# A minibinder on the strands of a DUF4440 protein

The target was a DUF4440 domain-containing protein from Pseudomonas cremoricolorata. All structures and binding outcomes described here were predicted by computation, not measured.

Target sequence: MDTDIKRQLLNLERELLQPQTRRDPRKLDQLLADTFIEFTASGSTCNKPQAINALHSETPNERILENFHLQVLTPDVAVATYRCVQRDEHGAMVTSLRSSVWRLGVVGWQMVFHQGTRVDR

Starting binder, 92 residues: DEEEEEEVDEEDREFFEEMDRIFDRAFDKLAKEGGGGGPAFKIIGQIFLYQLRQQYLNRKRSDPDLDKDEFREFVKIELQVFVEVLRSLLKS

The binder laid its second and third helices across the target's strands. From helix 2, F41, I44, I47 and F48 covered a largely nonpolar surface including target L73, V79, T81 and F39, while Q51, Q55, N58 and R59 made hydrogen bonds. From helix 3, E78, V81, F82 and V85 gathered around target F39 and F113, and L89 reached target V101 and its neighbors. Each variant was compared with the parent sequence, the best design up to that point.

## 1. Q51H

Binder Q51, in helix 2, hydrogen-bonded to target S99 and T117 and to the backbone of L97 and Q115. All told, the Q51H variant was predicted to bind more strongly, and it became the parent sequence. Histidine kept hydrogen bonds to S99 and T117 and lay against target L97, R98, Q115 and G116. Its compact polar ring probably added packing while still satisfying the two hydroxyls.

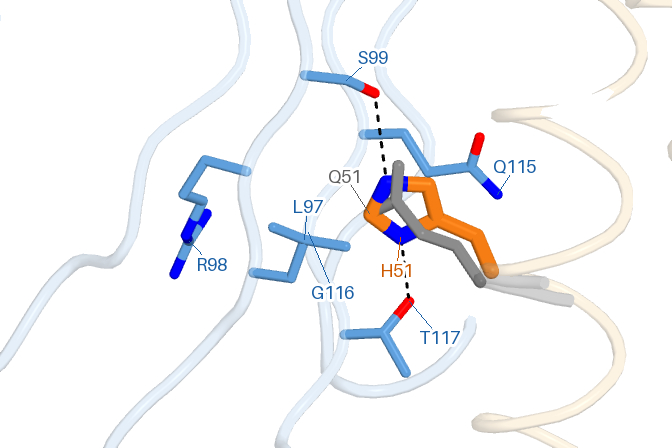
Q51H beside target L97, S99, Q115 and T117, with the old side chain gray, the new one orange and target residues blue. Each close-up shows one of several predicted models, with close polar atoms joined by dashes; the text counts only contacts that most of the models share.

## 2. E78F

Binder E78, in helix 3, rested against target F39. In the model, E78F made the binder worse, and it was set aside. Phenylalanine touched F39 and also target G43, S44 and T45, so broader contact brought no benefit. A rigid, nonpolar ring may have been a poor match for this small, polar stretch.

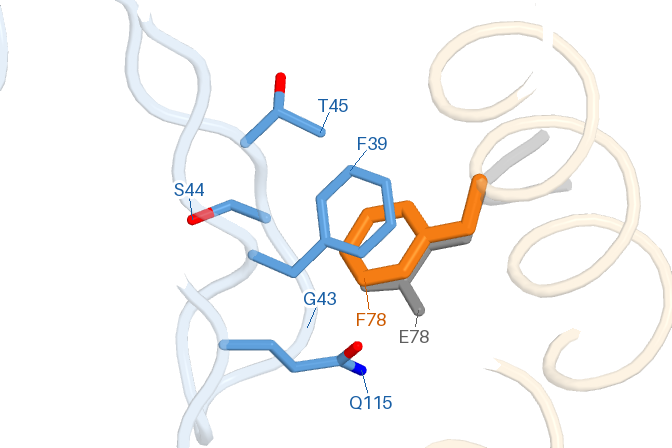
E78F with target F39, G43, S44 and T45.

## 3. L89I

Binder L89, late in helix 3, lay against target V77 and V101. The L89I variant's predicted affinity seemed about the same as that of the parent sequence, which was kept. Isoleucine touched target V101 and V112 instead. The valine-rich patch apparently accepted either branching pattern in a hydrocarbon side chain of this size.

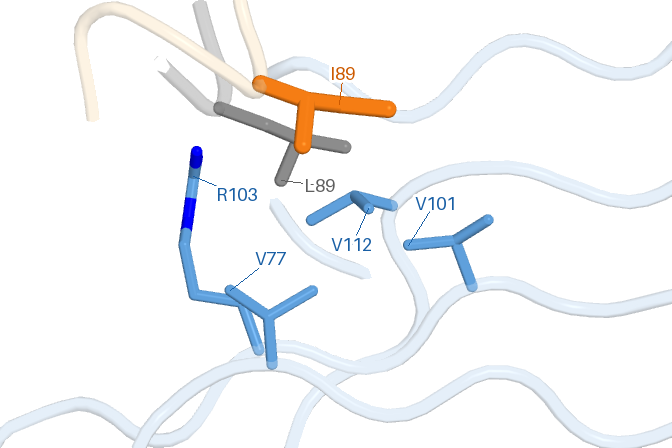
L89I with target V77, V101, R103 and V112.

## 4. F41Y

Binder F41, in helix 2, touched target T74 and V77. One would expect the F41Y variant to bind about as tightly as the parent sequence, so leucine 89 and phenylalanine 41 both stayed in the binder. Tyrosine only grazed target L73, T74 and V77. That the contact could loosen without evident cost suggested a peripheral role for this ring.

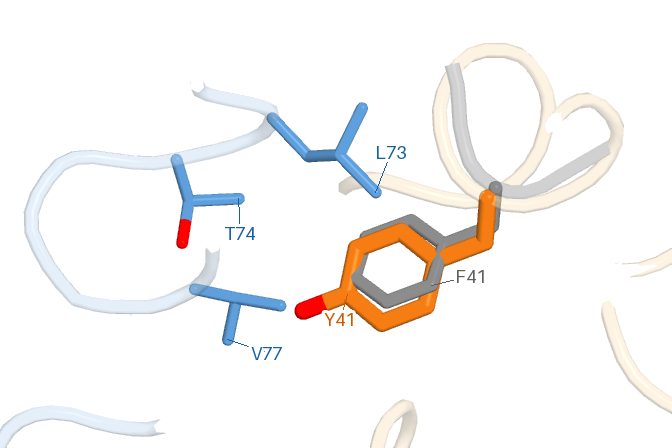
F41Y with target L73, T74 and V77.

## 5. R61K

Binder R61, in helix 2, formed a salt bridge with D120 in a target loop. Computed binding for R61K was essentially unaltered, and arginine stayed. Lysine made the same bridge, suggesting that either long, positive side chain could serve the aspartate.

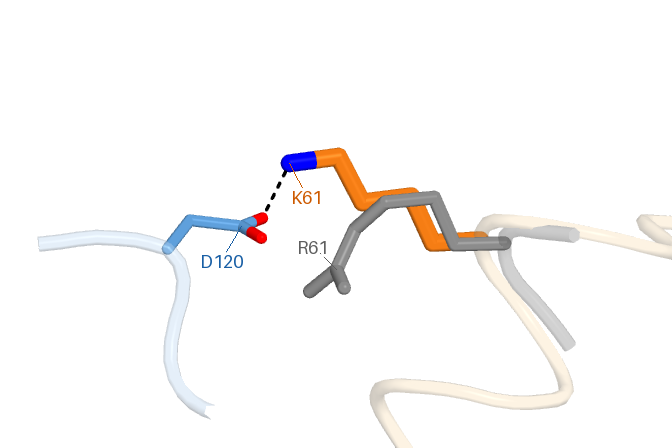
R61K with target D120.

## 6. F82L

Binder F82, in helix 3, sat against target F39 and F113. Modelled in complex with the target, the F82L variant appeared to be a stronger binder, and it became the parent sequence, carrying H51 with it. Leucine kept both aromatic partners. Elsewhere, binder Q55 gained a hydrogen bond to target T117 and binder L89 regained contact with target R103, while binder F41 and V85 lost contacts. The smaller side chain may have let the helices settle more favorably on the strands.

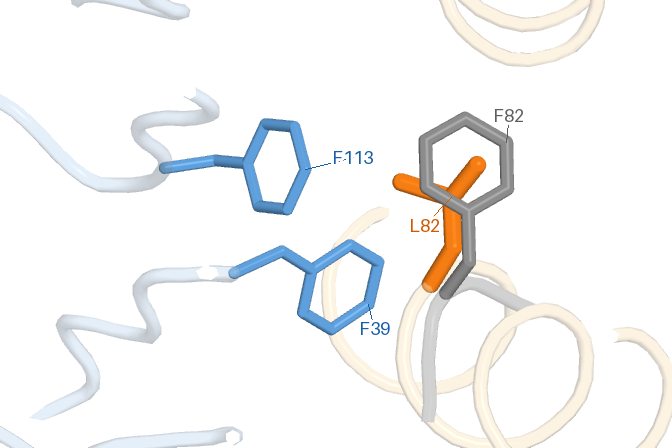
F82L with target F39 and F113.

## 7. R61K

This edit was repeated with L82 present, where binder R61 still paired with target D120. All told, the variant was predicted to bind no differently, and it was not adopted. Lysine again preserved the salt bridge, so the two bases seemed interchangeable in both settings.

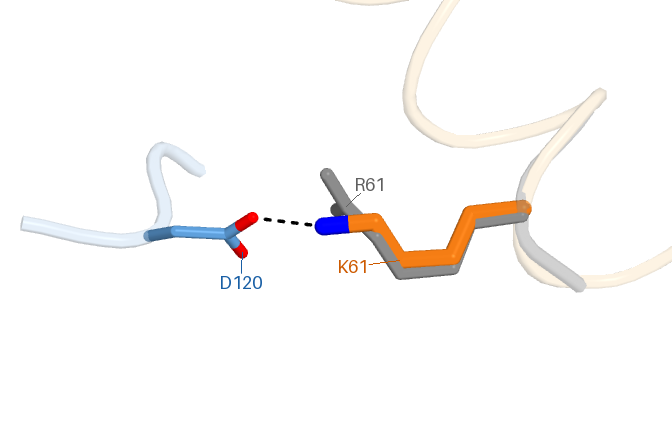
R61K in the L82-containing binder, with target D120.

## 8. Q54M

Binder Q54, in helix 2, only brushed target T117 and V119. The edit left predicted binding about where it was, and glutamine was retained. Methionine settled against V119, a reasonable nonpolar pairing, but this loop residue may have been too exposed for the contact to matter.

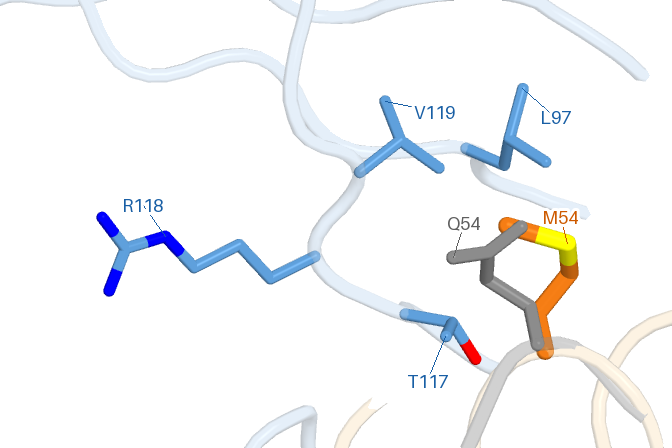
Q54M with target L97, T117, R118 and V119.

## 9. E78Q

Binder E78 still leaned on target F39. The E78Q variant's computed affinity appeared to match that of the parent sequence, which stood. Glutamine made the same contact. Since it has nearly the shape of glutamate without the charge, the negative charge was probably dispensable.

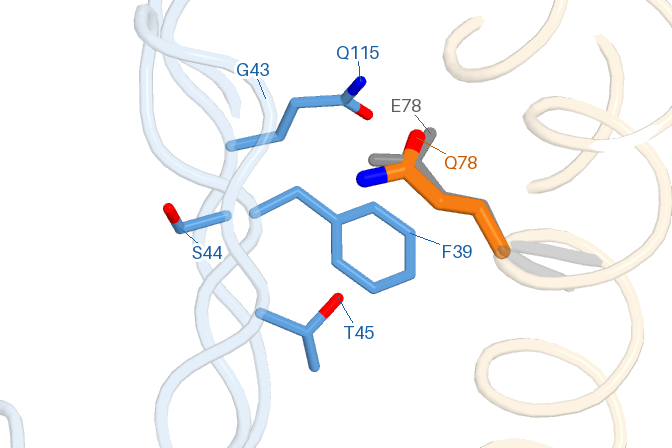
E78Q with target F39, G43, S44 and T45.

## 10. K91Q

Binder K91, in the terminal loop, hydrogen-bonded through its backbone to target R103. The K91Q variant would be expected to bind about as tightly, and it was not carried forward. Glutamine had no lasting contact with the target, so the bond at this chain end seemed to contribute little.

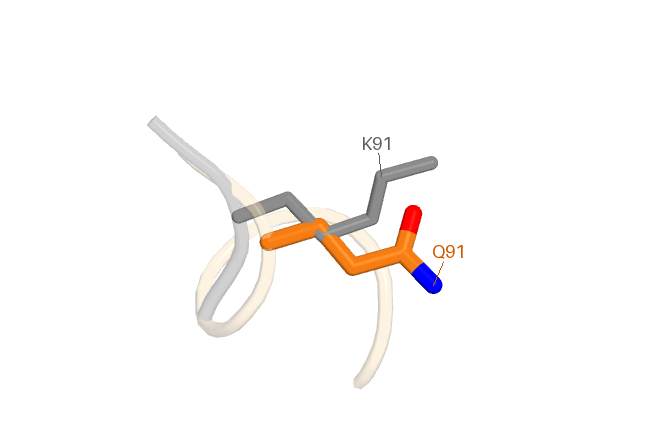
K91Q, with no target residue near enough to be drawn.

## 11. E78A

This edit shortened binder E78, the neighbor of target F39, to a methyl group. Computed binding was far weaker, and the variant was dropped. Alanine still touched F39, but binder L82 lost that ring, and binder I47 and H51 lost packing against target T81 and T117, respectively. Although other contacts formed, a longer side chain may have been needed to keep the helices properly seated.

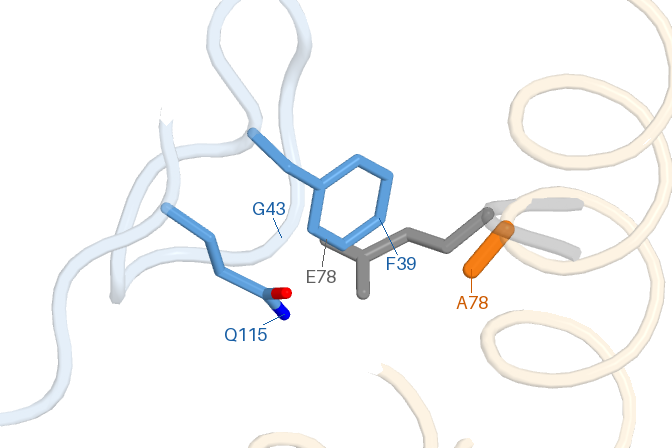
E78A with target F39, G43 and Q115.

## 12. L89R

In the parent sequence, binder L89 now lay against target R103 and V112. Modelled with the target, the L89R variant looked a much weaker binder and was rejected. Arginine only skimmed target T35 and V112, and distant contacts also went, including binder I44 with target L73 and binder I47 with target T81. A positive charge among valines and beside another arginine probably unsettled the whole pose.

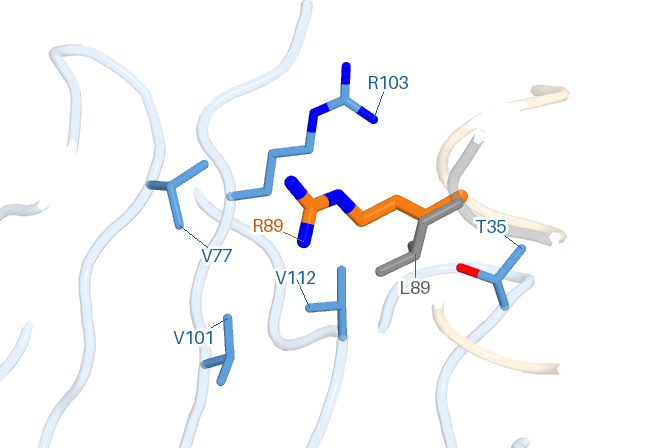
L89R, with the old binder laid onto the new pose, near target T35, V101, R103 and V112.

## 13. E78R

This edit reversed the charge of binder E78, beside target F39. All told, the E78R variant was predicted to bind much as the parent sequence did, and glutamate stayed. Arginine lay along target F39 and G43 and hydrogen-bonded to the backbone of G43 and S44. With glutamate, glutamine and arginine comparable, and alanine and phenylalanine poorer, the position seemed to need length, flexibility and a polar tip, whatever the charge.

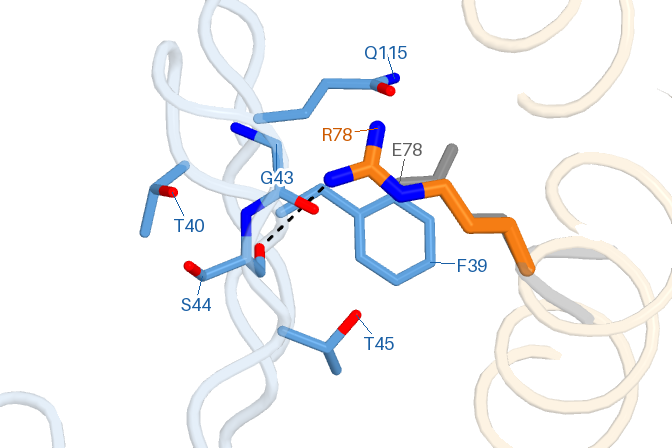
E78R with target F39, G43, S44 and T45.

## 14. H51Y

Binder H51 nestled among target L97, R98, Q115 and G116 and hydrogen-bonded to S99 and T117. H51Y made predicted binding far worse, so histidine remained. Tyrosine touched target T81, L97 and S99 but made neither hydrogen bond, and binder I44, I47 and F48 each lost a contact. The larger ring was probably too long for a site that accommodated glutamine and favored histidine.

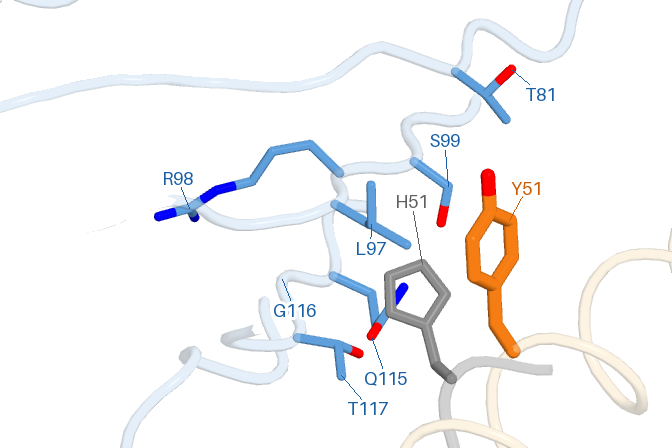
H51Y with target T81, L97, S99, Q115 and T117.

## 15. L89Q

Here a neutral amide replaced binder L89, which touched target R103 and V112. The variant's predicted affinity was lower, and leucine was kept. Glutamine still touched V112 and hydrogen-bonded to target T35 and, through its backbone, to R103. However, binder S88 lost its bond to R103, and binder R61 its bridge to target D120. Taken with the isoleucine and arginine variants, this suggested that hydrogen bonds could not replace nonpolar packing here.

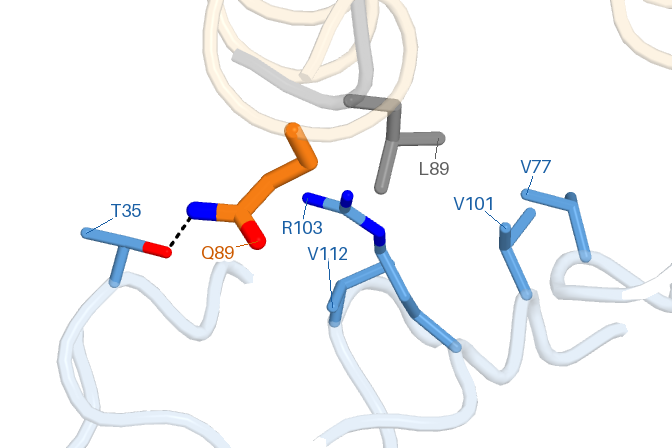
L89Q with target T35, V101, R103 and V112.

## 16. L82R

Binder L82 rested on target F39 and F113. One would expect the L82R variant to bind more weakly than the parent sequence, and it was discarded. Arginine kept F39 and hydrogen-bonded to target Q115 but lost F113, while binder F48 shifted from F39 and Q115 to F113. Placing a charge in this aromatic cluster likely cost more than the new bond returned.

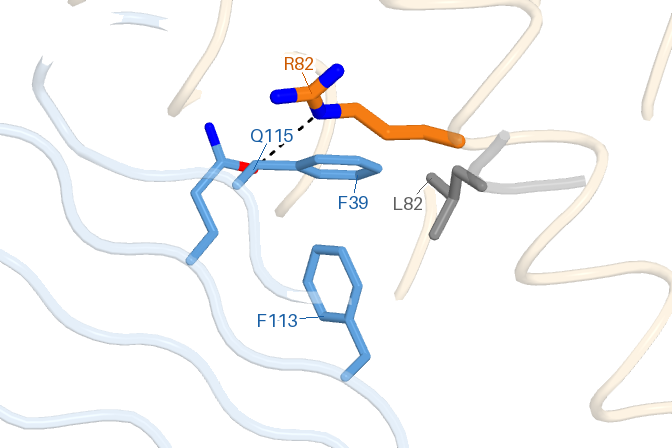
L82R with target F39, F113 and Q115.

## 17. R59K

Binder R59, in helix 2, by now made only glancing contact with target G43. Computed binding for R59K was about the same, and the parent sequence stood. Lysine held no persistent target contact, consistent with a position at the margin of the interface.

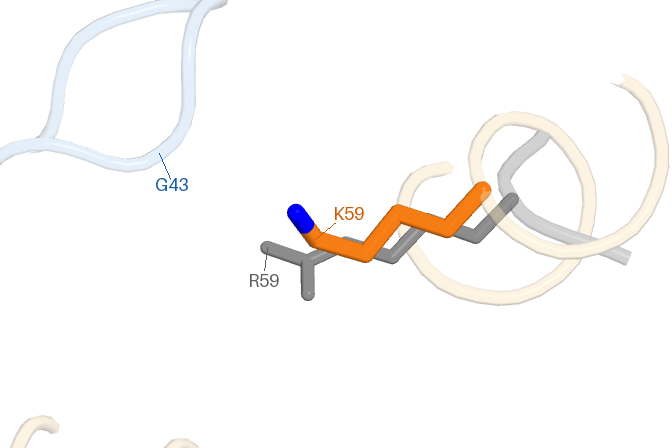
R59K with target G43.

## What the target wants

The best design combined Q51H+F82L. It was predicted to bind far better than the starting design, with a confidently modelled interface.

Final binder: DEEEEEEVDEEDREFFEEMDRIFDRAFDKLAKEGGGGGPAFKIIGQIFLYHLRQQYLNRKRSDPDLDKDEFREFVKIELQVLVEVLRSLLKS

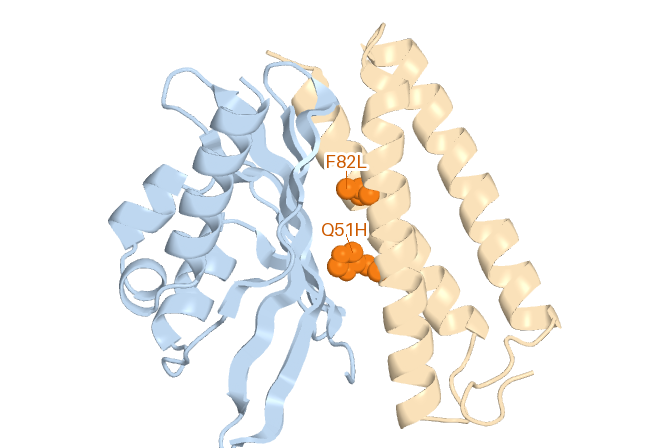
The final complex, with the target pale blue, the binder pale orange and the side chains that differ from the start shown as orange spheres.

The predictions favored histidine at binder position 51, able to pack closely while hydrogen-bonding to target S99 and T117. At binder 82, against target F39 and F113, they preferred leucine to phenylalanine or arginine. Binder 89, near target V112, did best with leucine or isoleucine, and binder 78 with a long, flexible, polar side chain across target F39.

Binder I44, I47, F48 and V81 supplied further nonpolar packing in the model, though they were never varied. Either arginine or lysine at binder 61 paired with target D120, and the edits tried at binder 41, 54, 59 and 91 made little difference.

The predictions argued against tyrosine at binder 51, alanine or phenylalanine at 78, arginine at 82, and arginine or glutamine at 89. Overall, they favored a good match of size and polarity at these positions over simply adding contacts.